Designing a nanobody against a Paenibacillus WYL domain-containing protein

The binder, a 116-residue nanobody, covers a surface formed mostly by β-strands of a WYL domain-containing protein from Paenibacillus. Nonpolar side chains lie there alongside polar and charged ones.

Target sequence: MVANMGRYAGRTVEIVYIDRHDRITQRTVVVLGVGDGEVQAFCLRKREPRRFKLDRILAVSVPGGRRTG

Starting nanobody: QVQLQESGGGLVQAGGSLRLSCAASGNISSIILMGWYRQAPGKEREFVAGISGSSPFYADSVKGRFTISRDNAKNTVYLQMNSLKPEDTAVYYCAAYDDRILVMYWGQGTQVTVSS

Backbone model:
Amino acid sequence: MVANMGRYAGRTVEIVYIDRHDRITQRTVVVLGVGDGEVQAFCLRKREPRRFKLDRILAVSVPGGRRTG
Amino acid sequence: QVQLQESGGGLVQAGGSLRLSCAASGNISSIILMGWYRQAPGKEREFVAGISGSSPFYADSVKGRFTISRDNAKNTVYLQMNSLKPEDTAVYYCAAYDDRILVMYWGQGTQVTVSS
């Protein structure tokens, strides 16, 4: 489980996420904020807001760095 | 590089309204997202509202009370804040995201104080 997603606010990250069908997805997003057990983000590919449940985020990495998790 | 200049902050009574402005200048051709964050003393900076193209979106705590809009001719975004609460007291920061270099630009902030 990834801790302290709020520290990524305003930053571009890659999120590895497990959806409600137990499929693993990977998306590059701008983290907007964290609240109510979710991350609000802006998906760069789709240019639209997305919400990710905190307990389903498997890993977070900063582009150009090594991925963790 | 991008410069962001906020204005419109101040002191207001609970239940009142304020309108913040943020003018963007410089090399703004790659800015795809603009918005507002806020930071109260001793707390983390939190997302308030954003706009991409003509599509606004909001943090749950402000939805229905705040409206973000954009004037493309002036490269300016606005935050209309209605039904203000003491909990809205914070420094409000304009933000602009450049998708060419993957960087968020920040303004210097404008203080909003809501008294009960």
């Amino acid at each position: 489980m990834v801790a302290n997603m709020g520290r990524y606010a305003g930053r571009t990250v890659e999120i590895v996420y497990i959806d409600r069908h137990d499929r693993i997805t990977q998306r590059t997003v701008v983290v907007l904020g964290v609240g109510d057990g979710e991350v609000q983000a802006f998906c760069l590919r789709k240019r639209e807001p997305r919400r990710f449940k905190l307990d389903r985020i498997l890993a977070v990495s900063v582009p150009g760095g090594r991925r963790t998790g | 590089q991008v410069q962001l200049q906020e204005s419109g902050g101040g002191l207001v009574q609970a239940g009142g309204s304020l309108r913040l402005s943020c003018a963007a200048s410089g090399n703004i051709s790659s800015i795809i997202l603009m918005g507002w964050y806020r930071q109260a003393p001793g707390k983390e900076r939190e997302f308030v509202a954003g706009i991409s193209g003509s599509s606004p979106f909001y943090a749950d705590s402000v939805k229905g009370r705040f409206t973000i809009s954009r004037d493309n001719a002036k490269n300016t975004v606005y935050l209309q804040m209605n039904s203000l609460k003491p909990e809205d007291t914070a420094v409000y920061y304009c933000a602009a995201y450049d998708d060419r270099i993957l960087v968020m630009y920040w303004g210097q902030g404008t203080q909003v104080t809501v008294s009960s």

Numbering runs sequentially along each chain, without an antibody scheme, and all mutations are in the binder. Every structure and effect on binding described here comes from computation, not experiment.

In the starting model, the binder's Leu33, Ser52 and Phe57 gather around target Phe42, while its framework residues Tyr37 and Phe47 rest on target Leu32. From the third binding loop, CDR3, Tyr97 lies across target Val30 and Leu44, and Asp99 forms a salt bridge with target Arg47.

1. Consider Tyr58→Leu + Asp99→Arg, which is predicted to worsen binding greatly. Previously, the backbone of Tyr58 in CDR2 hydrogen-bonds to target Gln40, and Asp99 pairs with target Arg47. The candidate has no reliable docked structure. Placing one arginine opposite another plausibly turns attraction into repulsion, although Leu58 may contribute. The starting design stays.

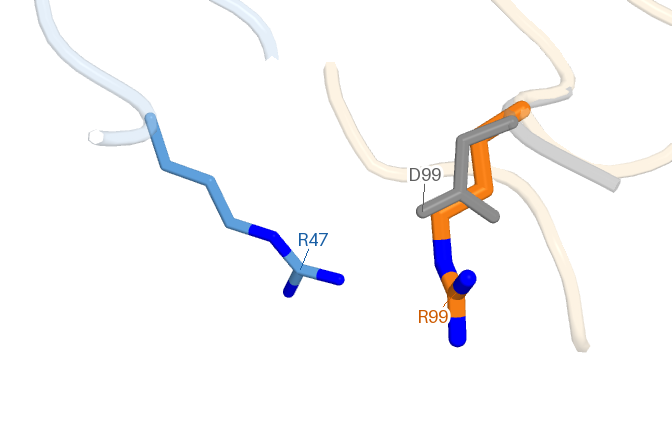
Asp99→Arg beside target Arg47, with the old side chain gray, the new one orange and target residues blue. Each close-up shows one of several predicted models, with close polar atoms joined by dashes; the text follows the consensus of the predictions, so the two can differ.

2. Relative to the starting design, Ile32→Val + Asp99→Tyr makes the predicted interaction much weaker. Ile32 in CDR1 and Asp99 both meet target Arg47, one by packing and one by charge. Valine is shorter and tyrosine is neutral, so both contacts may suffer. The model cannot place this candidate with confidence.

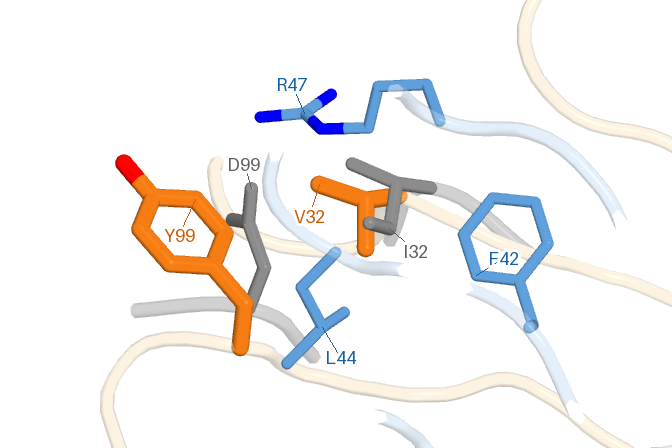
Ile32→Val + Asp99→Tyr with target Phe42, Leu44 and Arg47.

3. As a variant of the starting design, Ser55→Arg + Ile101→Thr is a weaker predicted binder. Neither original residue touches the target consistently, nor does Thr101. Arg55 in CDR2 gains a salt bridge with target Glu48, so the contacts do not explain the decline. Exposed charge pairs often contribute little because water competes for both partners.

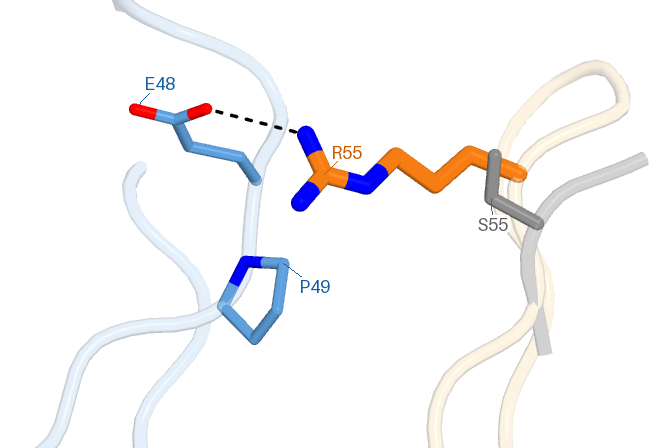
Ser55→Arg near target Glu48 and Pro49.

4. The binder bearing Met104→Gln is expected to engage the target more tightly than the starting design does. Met104 in CDR3 only packs on target Gly10, whereas glutamine lies against target Arg11 and hydrogen-bonds to the backbone of target Thr12. An amide probably suits this exposed backbone better than methionine can. Neighbors adjust: binder Tyr37 moves from target Leu32 to Gly10, and Tyr97 switches its hydrogen bond from target Thr12 to the Gly10 backbone. This candidate becomes the best design so far.

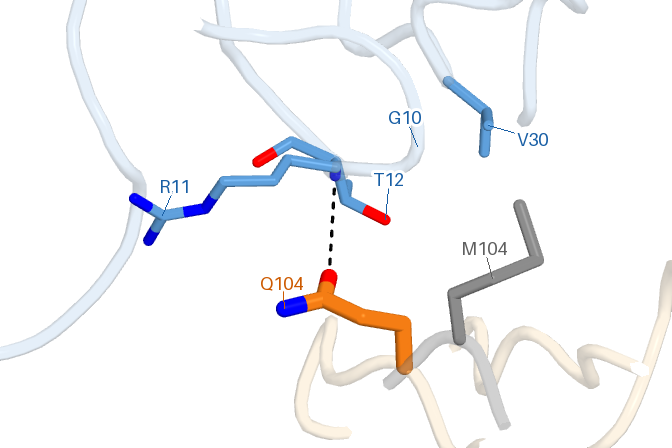
Met104→Gln among target Gly10, Arg11, Thr12 and Val30.

5. Consider Tyr97→Ile + Leu102→Ile, which is predicted to impair binding severely. Tyr97 contacts target Gly10 and Val30, while Leu102, also in CDR3, lies against target Thr12, Thr28 and Pro63. No dependable arrangement emerges after the change. Isoleucine branches close to the backbone and may fit the loop poorly at either position. The pair is discarded.

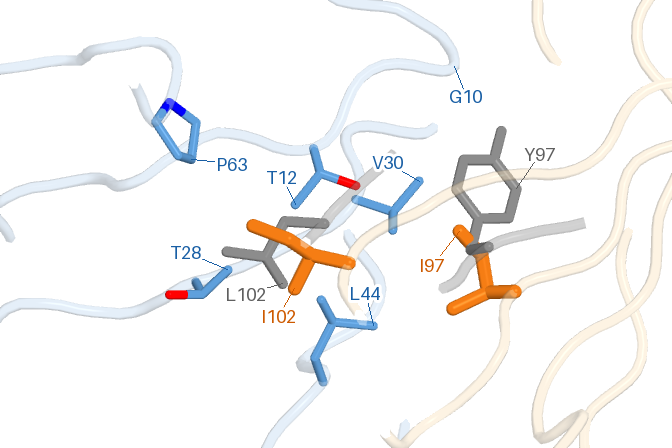
Tyr97→Ile + Leu102→Ile with target Gly10, Thr12, Thr28, Val30, Leu44 and Pro63.

6. Relative to the best design so far, Leu102→Phe makes the modelled interaction much weaker. Leucine's packing against target Thr12, Thr28 and Pro63 gives way to a glancing contact with target Arg66. The rigid ring apparently cannot occupy the same space, so a larger hydrophobic residue ends up making less contact. Leu102 stays.

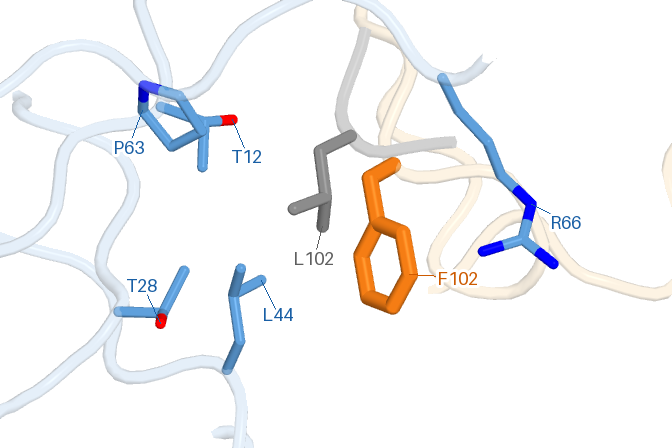
Leu102→Phe with target Thr12, Thr28, Leu44, Pro63 and Arg66.

7. As a variant of the best design so far, Leu33→Phe + Tyr97→His is predicted to be a far weaker binder. Phe33 in CDR1 keeps leucine's contacts with target Val30 and Phe42 and adds target Leu32. His97 preserves the hydrogen bond to target Gly10. However, binder Phe57 loses target Leu32, and binder Asp60 loses its salt bridge with target Arg51. The larger Phe33 may crowd its neighbors, but its effect cannot be separated from that of His97. Neither is kept.

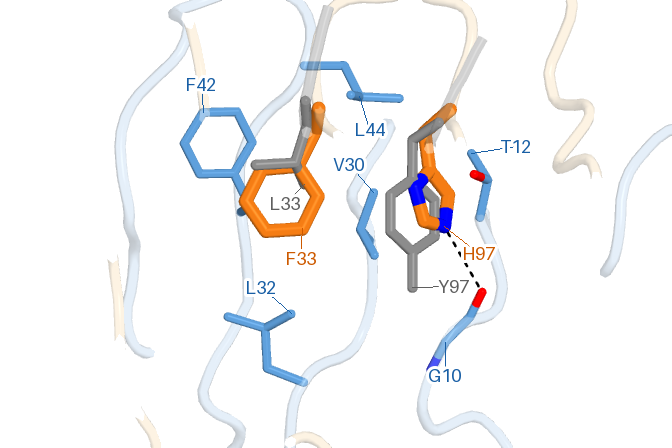
Leu33→Phe + Tyr97→His with target Gly10, Thr12, Val30, Leu32, Phe42 and Leu44.

8. The binder bearing Leu33→Arg + Leu102→Asn is expected to engage the target much less tightly than the best design so far. Both leucines provide packing, Leu33 on target Val30 and Phe42, and Leu102 around target Thr12. The candidate's position on the target is uncertain. Burying a charge at position 33 is a likely cost, and the short Asn102 may add another. Both leucines remain.

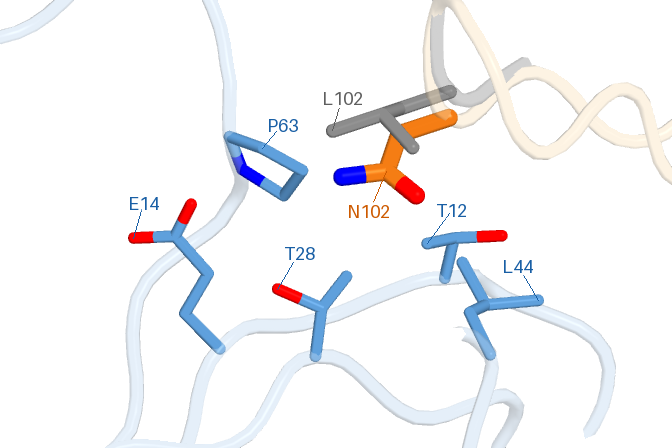
Leu102→Asn, laid onto the earlier design's pose, with target Thr12, Glu14, Thr28, Leu44 and Pro63.

9. Consider Ser52→Gly, which is predicted to worsen binding sharply. Ser52 in CDR2 presses against target Phe42, which glycine only grazes. The whole binder shifts, and its Tyr97 and Leu102 lose contact with target Gly10 and Thr12, respectively, although other contacts form. Even this small side chain seems to help seat the binder, through packing or by restraining the loop. Serine is retained.

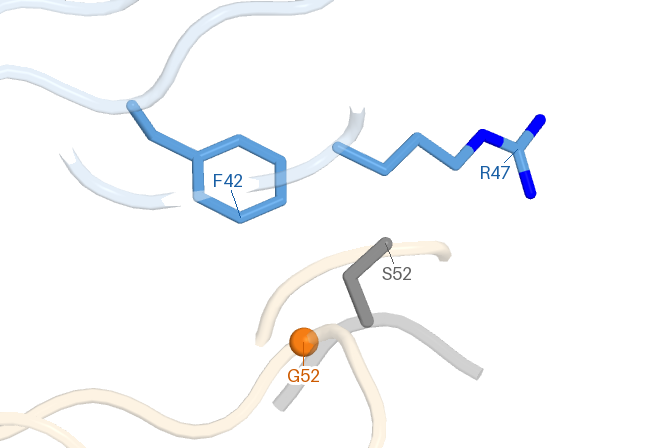
Ser52→Gly near target Phe42 and Arg47.

10. Relative to the best design so far, Ile32→Thr + Asp99→Gly makes the predicted interaction far weaker. Ile32 now packs on target Leu44 and Arg47, and Asp99 still pairs with that arginine. No trustworthy complex results from replacing them. Threonine offers less nonpolar surface and glycine has no charge, either of which could loosen this region. The pair is dropped.

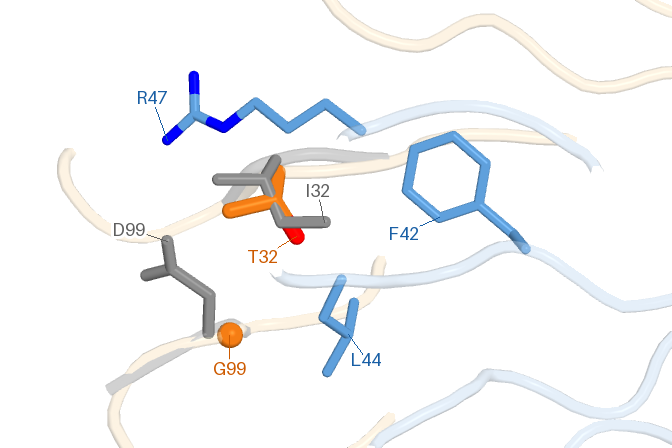
Ile32→Thr + Asp99→Gly, laid onto the earlier design's pose, with target Phe42, Leu44 and Arg47.

11. As a variant of the best design so far, Ile32→Asp + Phe57→Met is a much weaker predicted binder. Asp32 forms a salt bridge with target Arg47, but Asp99 loses its own, so the bridge merely changes hands. Isoleucine's contact with target Leu44 also disappears. Met57 in CDR2 still reaches target Phe42 and Pro49 but misses Leu32. Lost nonpolar packing at either site may explain the result, and neither mutation is kept.

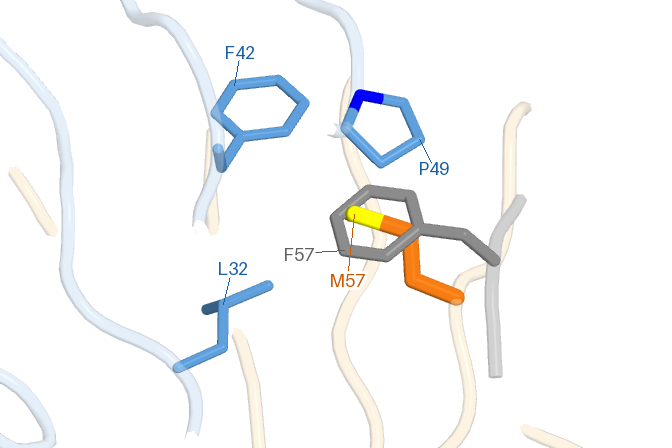
Phe57→Met with target Leu32, Phe42 and Pro49.

12. The binder bearing Tyr97→Leu + Leu102→Gln is expected to engage the target more tightly than the best design so far. Leu97 gives up tyrosine's hydrogen bond to target Gly10 and nestles against target Val30, Phe42 and Leu44, a good match for an aliphatic side chain. Gln102 trades leucine's packing for contact with target Leu44 and a hydrogen bond from its own backbone to target Thr12. Binder Gln104 moves its hydrogen bond from target Thr12 to the Gly10 backbone. The mutations may cooperate, and both are carried forward.

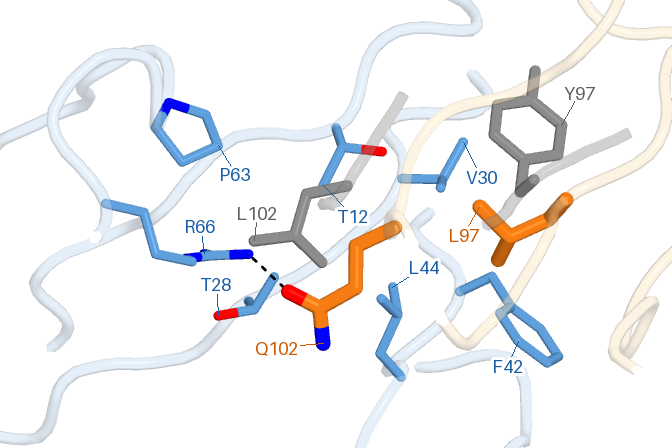
Tyr97→Leu + Leu102→Gln with target Thr12, Thr28, Val30, Phe42, Leu44, Pro63 and Arg66.

13. Consider Tyr58→Phe + Val103→Arg, which is predicted to improve binding. Position 58 only brushes target Gln40, before and after. In CDR3, Val103 scarcely reaches target Thr12, whereas the longer arginine hydrogen-bonds to the backbone of target Pro63. That bond is the more visible explanation, although neither mutation is tested alone. Both enter the best design so far.

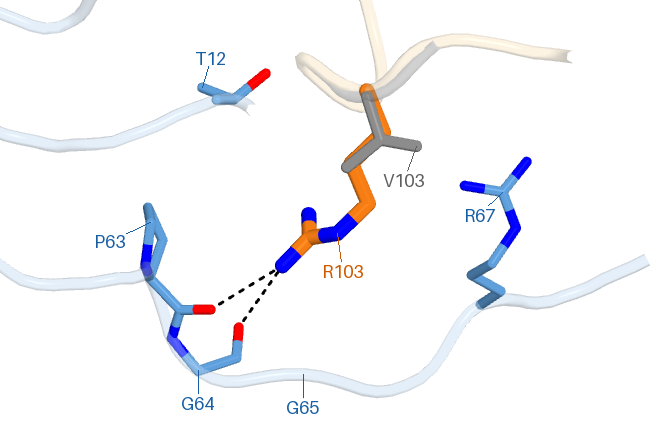
Val103→Arg with target Thr12, Pro63, Gly64, Gly65 and Arg67.

14. Relative to the best design so far, Asp99→Gln + Gln104→Tyr makes the computed interaction much weaker. Neutral Gln99 cannot keep the salt bridge and only skims target Leu44 and Arg47. Tyr104 packs on target Gly10 and Val30 but loses the hydrogen bond to the Gly10 backbone, while binder Leu97 parts from Val30. The new packing apparently cannot repay these losses, and the pair is set aside.

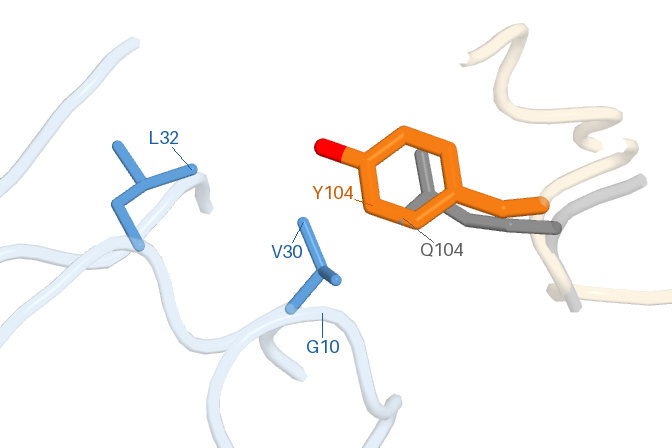
Gln104→Tyr with target Gly10, Val30 and Leu32.

15. As a variant of the best design so far, Phe57→Trp + Phe58→Gln is a weaker predicted binder. Trp57 touches the same target residues as phenylalanine, namely Leu32, Phe42 and Pro49, so its extra bulk reaches no new partner. Gln58 loses a faint contact with target Gln40. These small differences do not clearly explain the decline. Both phenylalanines stay.

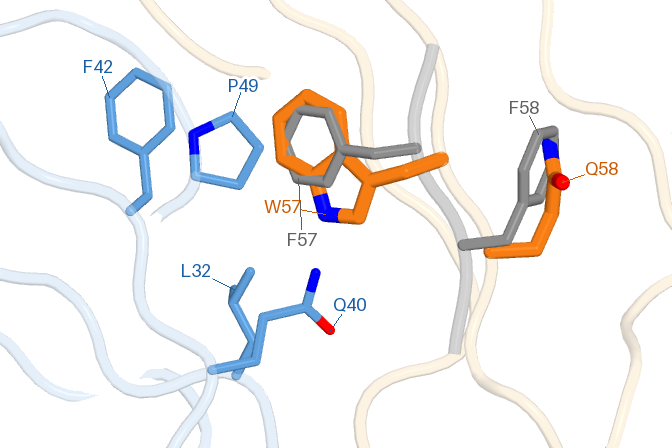
Phe57→Trp + Phe58→Gln with target Leu32, Gln40, Phe42 and Pro49.

16. The binder bearing Gln104→Met is expected to engage the target far less tightly than the best design so far. Restoring methionine removes the hydrogen bond to the backbone of target Gly10 and leaves only marginal contact with target Gly10 and Val30. Together with candidate 4, this single mutation supports a preference for the amide in two different CDR3 settings. Gln104 remains.

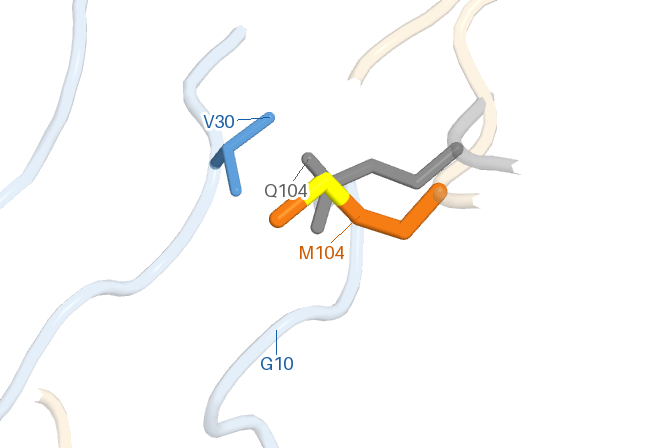
Gln104→Met beside target Gly10 and Val30.

17. Consider Phe57→Leu + Tyr105→Asn, which is predicted to worsen binding. Phe57 spans target Leu32, Phe42 and Pro49, whereas leucine loses Phe42 and makes only light contact with target Leu32, Gln40 and Pro49. Position 105 in CDR3 has no lasting contact in either form. Loss of the ring's broad face is the likelier cause, despite a new hydrogen bond from binder Glu44 to target Asn4. Neither mutation is adopted.

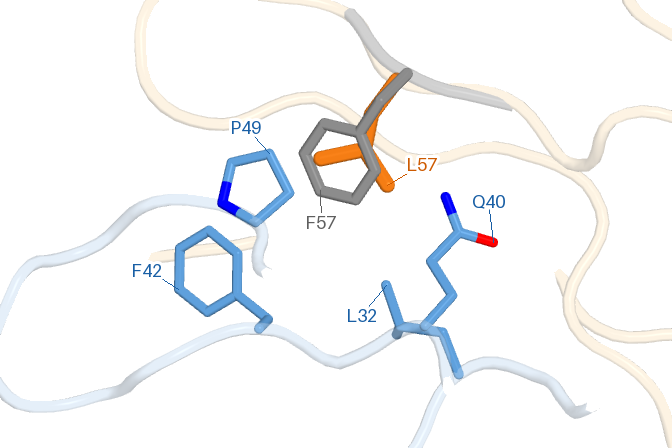
Phe57→Leu with target Leu32, Gln40, Phe42 and Pro49.

18. Relative to the best design so far, Ile32→Arg + Leu97→Pro makes the predicted interaction much weaker. Ile32 rests on target Phe42 and Arg47, and Leu97 on target Val30, Phe42 and Leu44. The candidate finds no convincing placement. Arginine may repel target Arg47, while proline may distort CDR3 and reduce its packing. The pair is discarded.

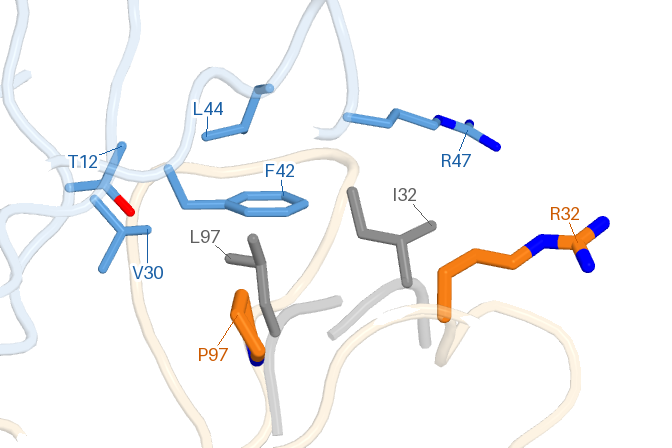
Ile32→Arg + Leu97→Pro, laid onto the earlier design's pose, with target Thr12, Val30, Phe42, Leu44 and Arg47.

19. As a variant of the best design so far, Ile32→Lys + Asp99→Ala is a far weaker predicted binder. Alanine removes the acidic partner of target Arg47, and lysine puts a positive charge where isoleucine packs against that arginine. Both changes plausibly disfavor association, and the model settles on no reliable complex. Neither is kept.

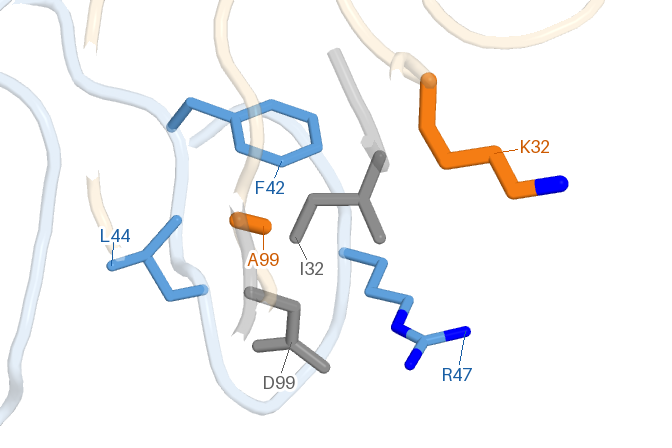
Ile32→Lys + Asp99→Ala with target Phe42, Leu44 and Arg47.

The best design overall is candidate 13, which carries Tyr58→Phe + Tyr97→Leu + Leu102→Gln + Val103→Arg + Met104→Gln. Its interface is modelled with confidence, and it is predicted to bind much more strongly than the starting nanobody.

Final sequence: QVQLQESGGGLVQAGGSLRLSCAASGNISSIILMGWYRQAPGKEREFVAGISGSSPFFADSVKGRFTISRDNAKNTVYLQMNSLKPEDTAVYYCAALDDRIQRQYWGQGTQVTVSS

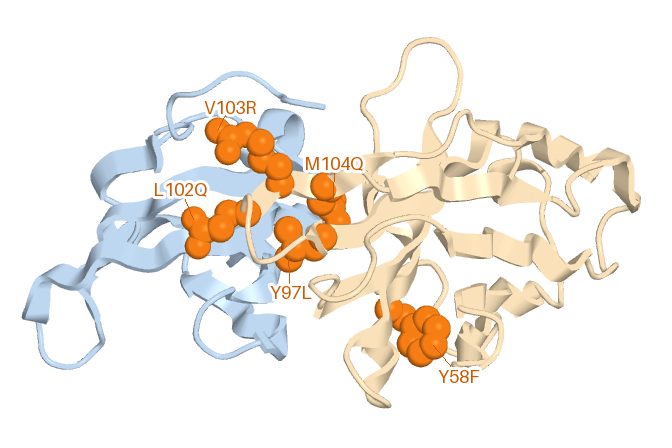
The whole final complex, with the target pale blue, the binder pale orange and side chains that differ from the start as orange spheres.

For this target, the predictions favor closely fitted packing around Phe42. The binder supplies it with aliphatic Ile32, Leu33 and Leu97, the small Ser52, and the ring of Phe57, which also covers target Leu32 and Pro49. Beside this patch, they favor an acidic residue at binder position 99 to pair with target Arg47. Every candidate that replaces Asp99 or Ile32 fares much worse, though always with a second mutation present.

Along CDR3, the predictions favor long polar side chains. Gln104, which hydrogen-bonds to the backbone of target Gly10, has the clearest support. Gln102 near target Thr12 and Leu44, and Arg103 at the backbone of target Pro63, are each supported only as part of a pair. The predictions argue against positive charge near target Arg47, charge within the nonpolar patch, glycine at binder position 52, phenylalanine at 102 and methionine at 104.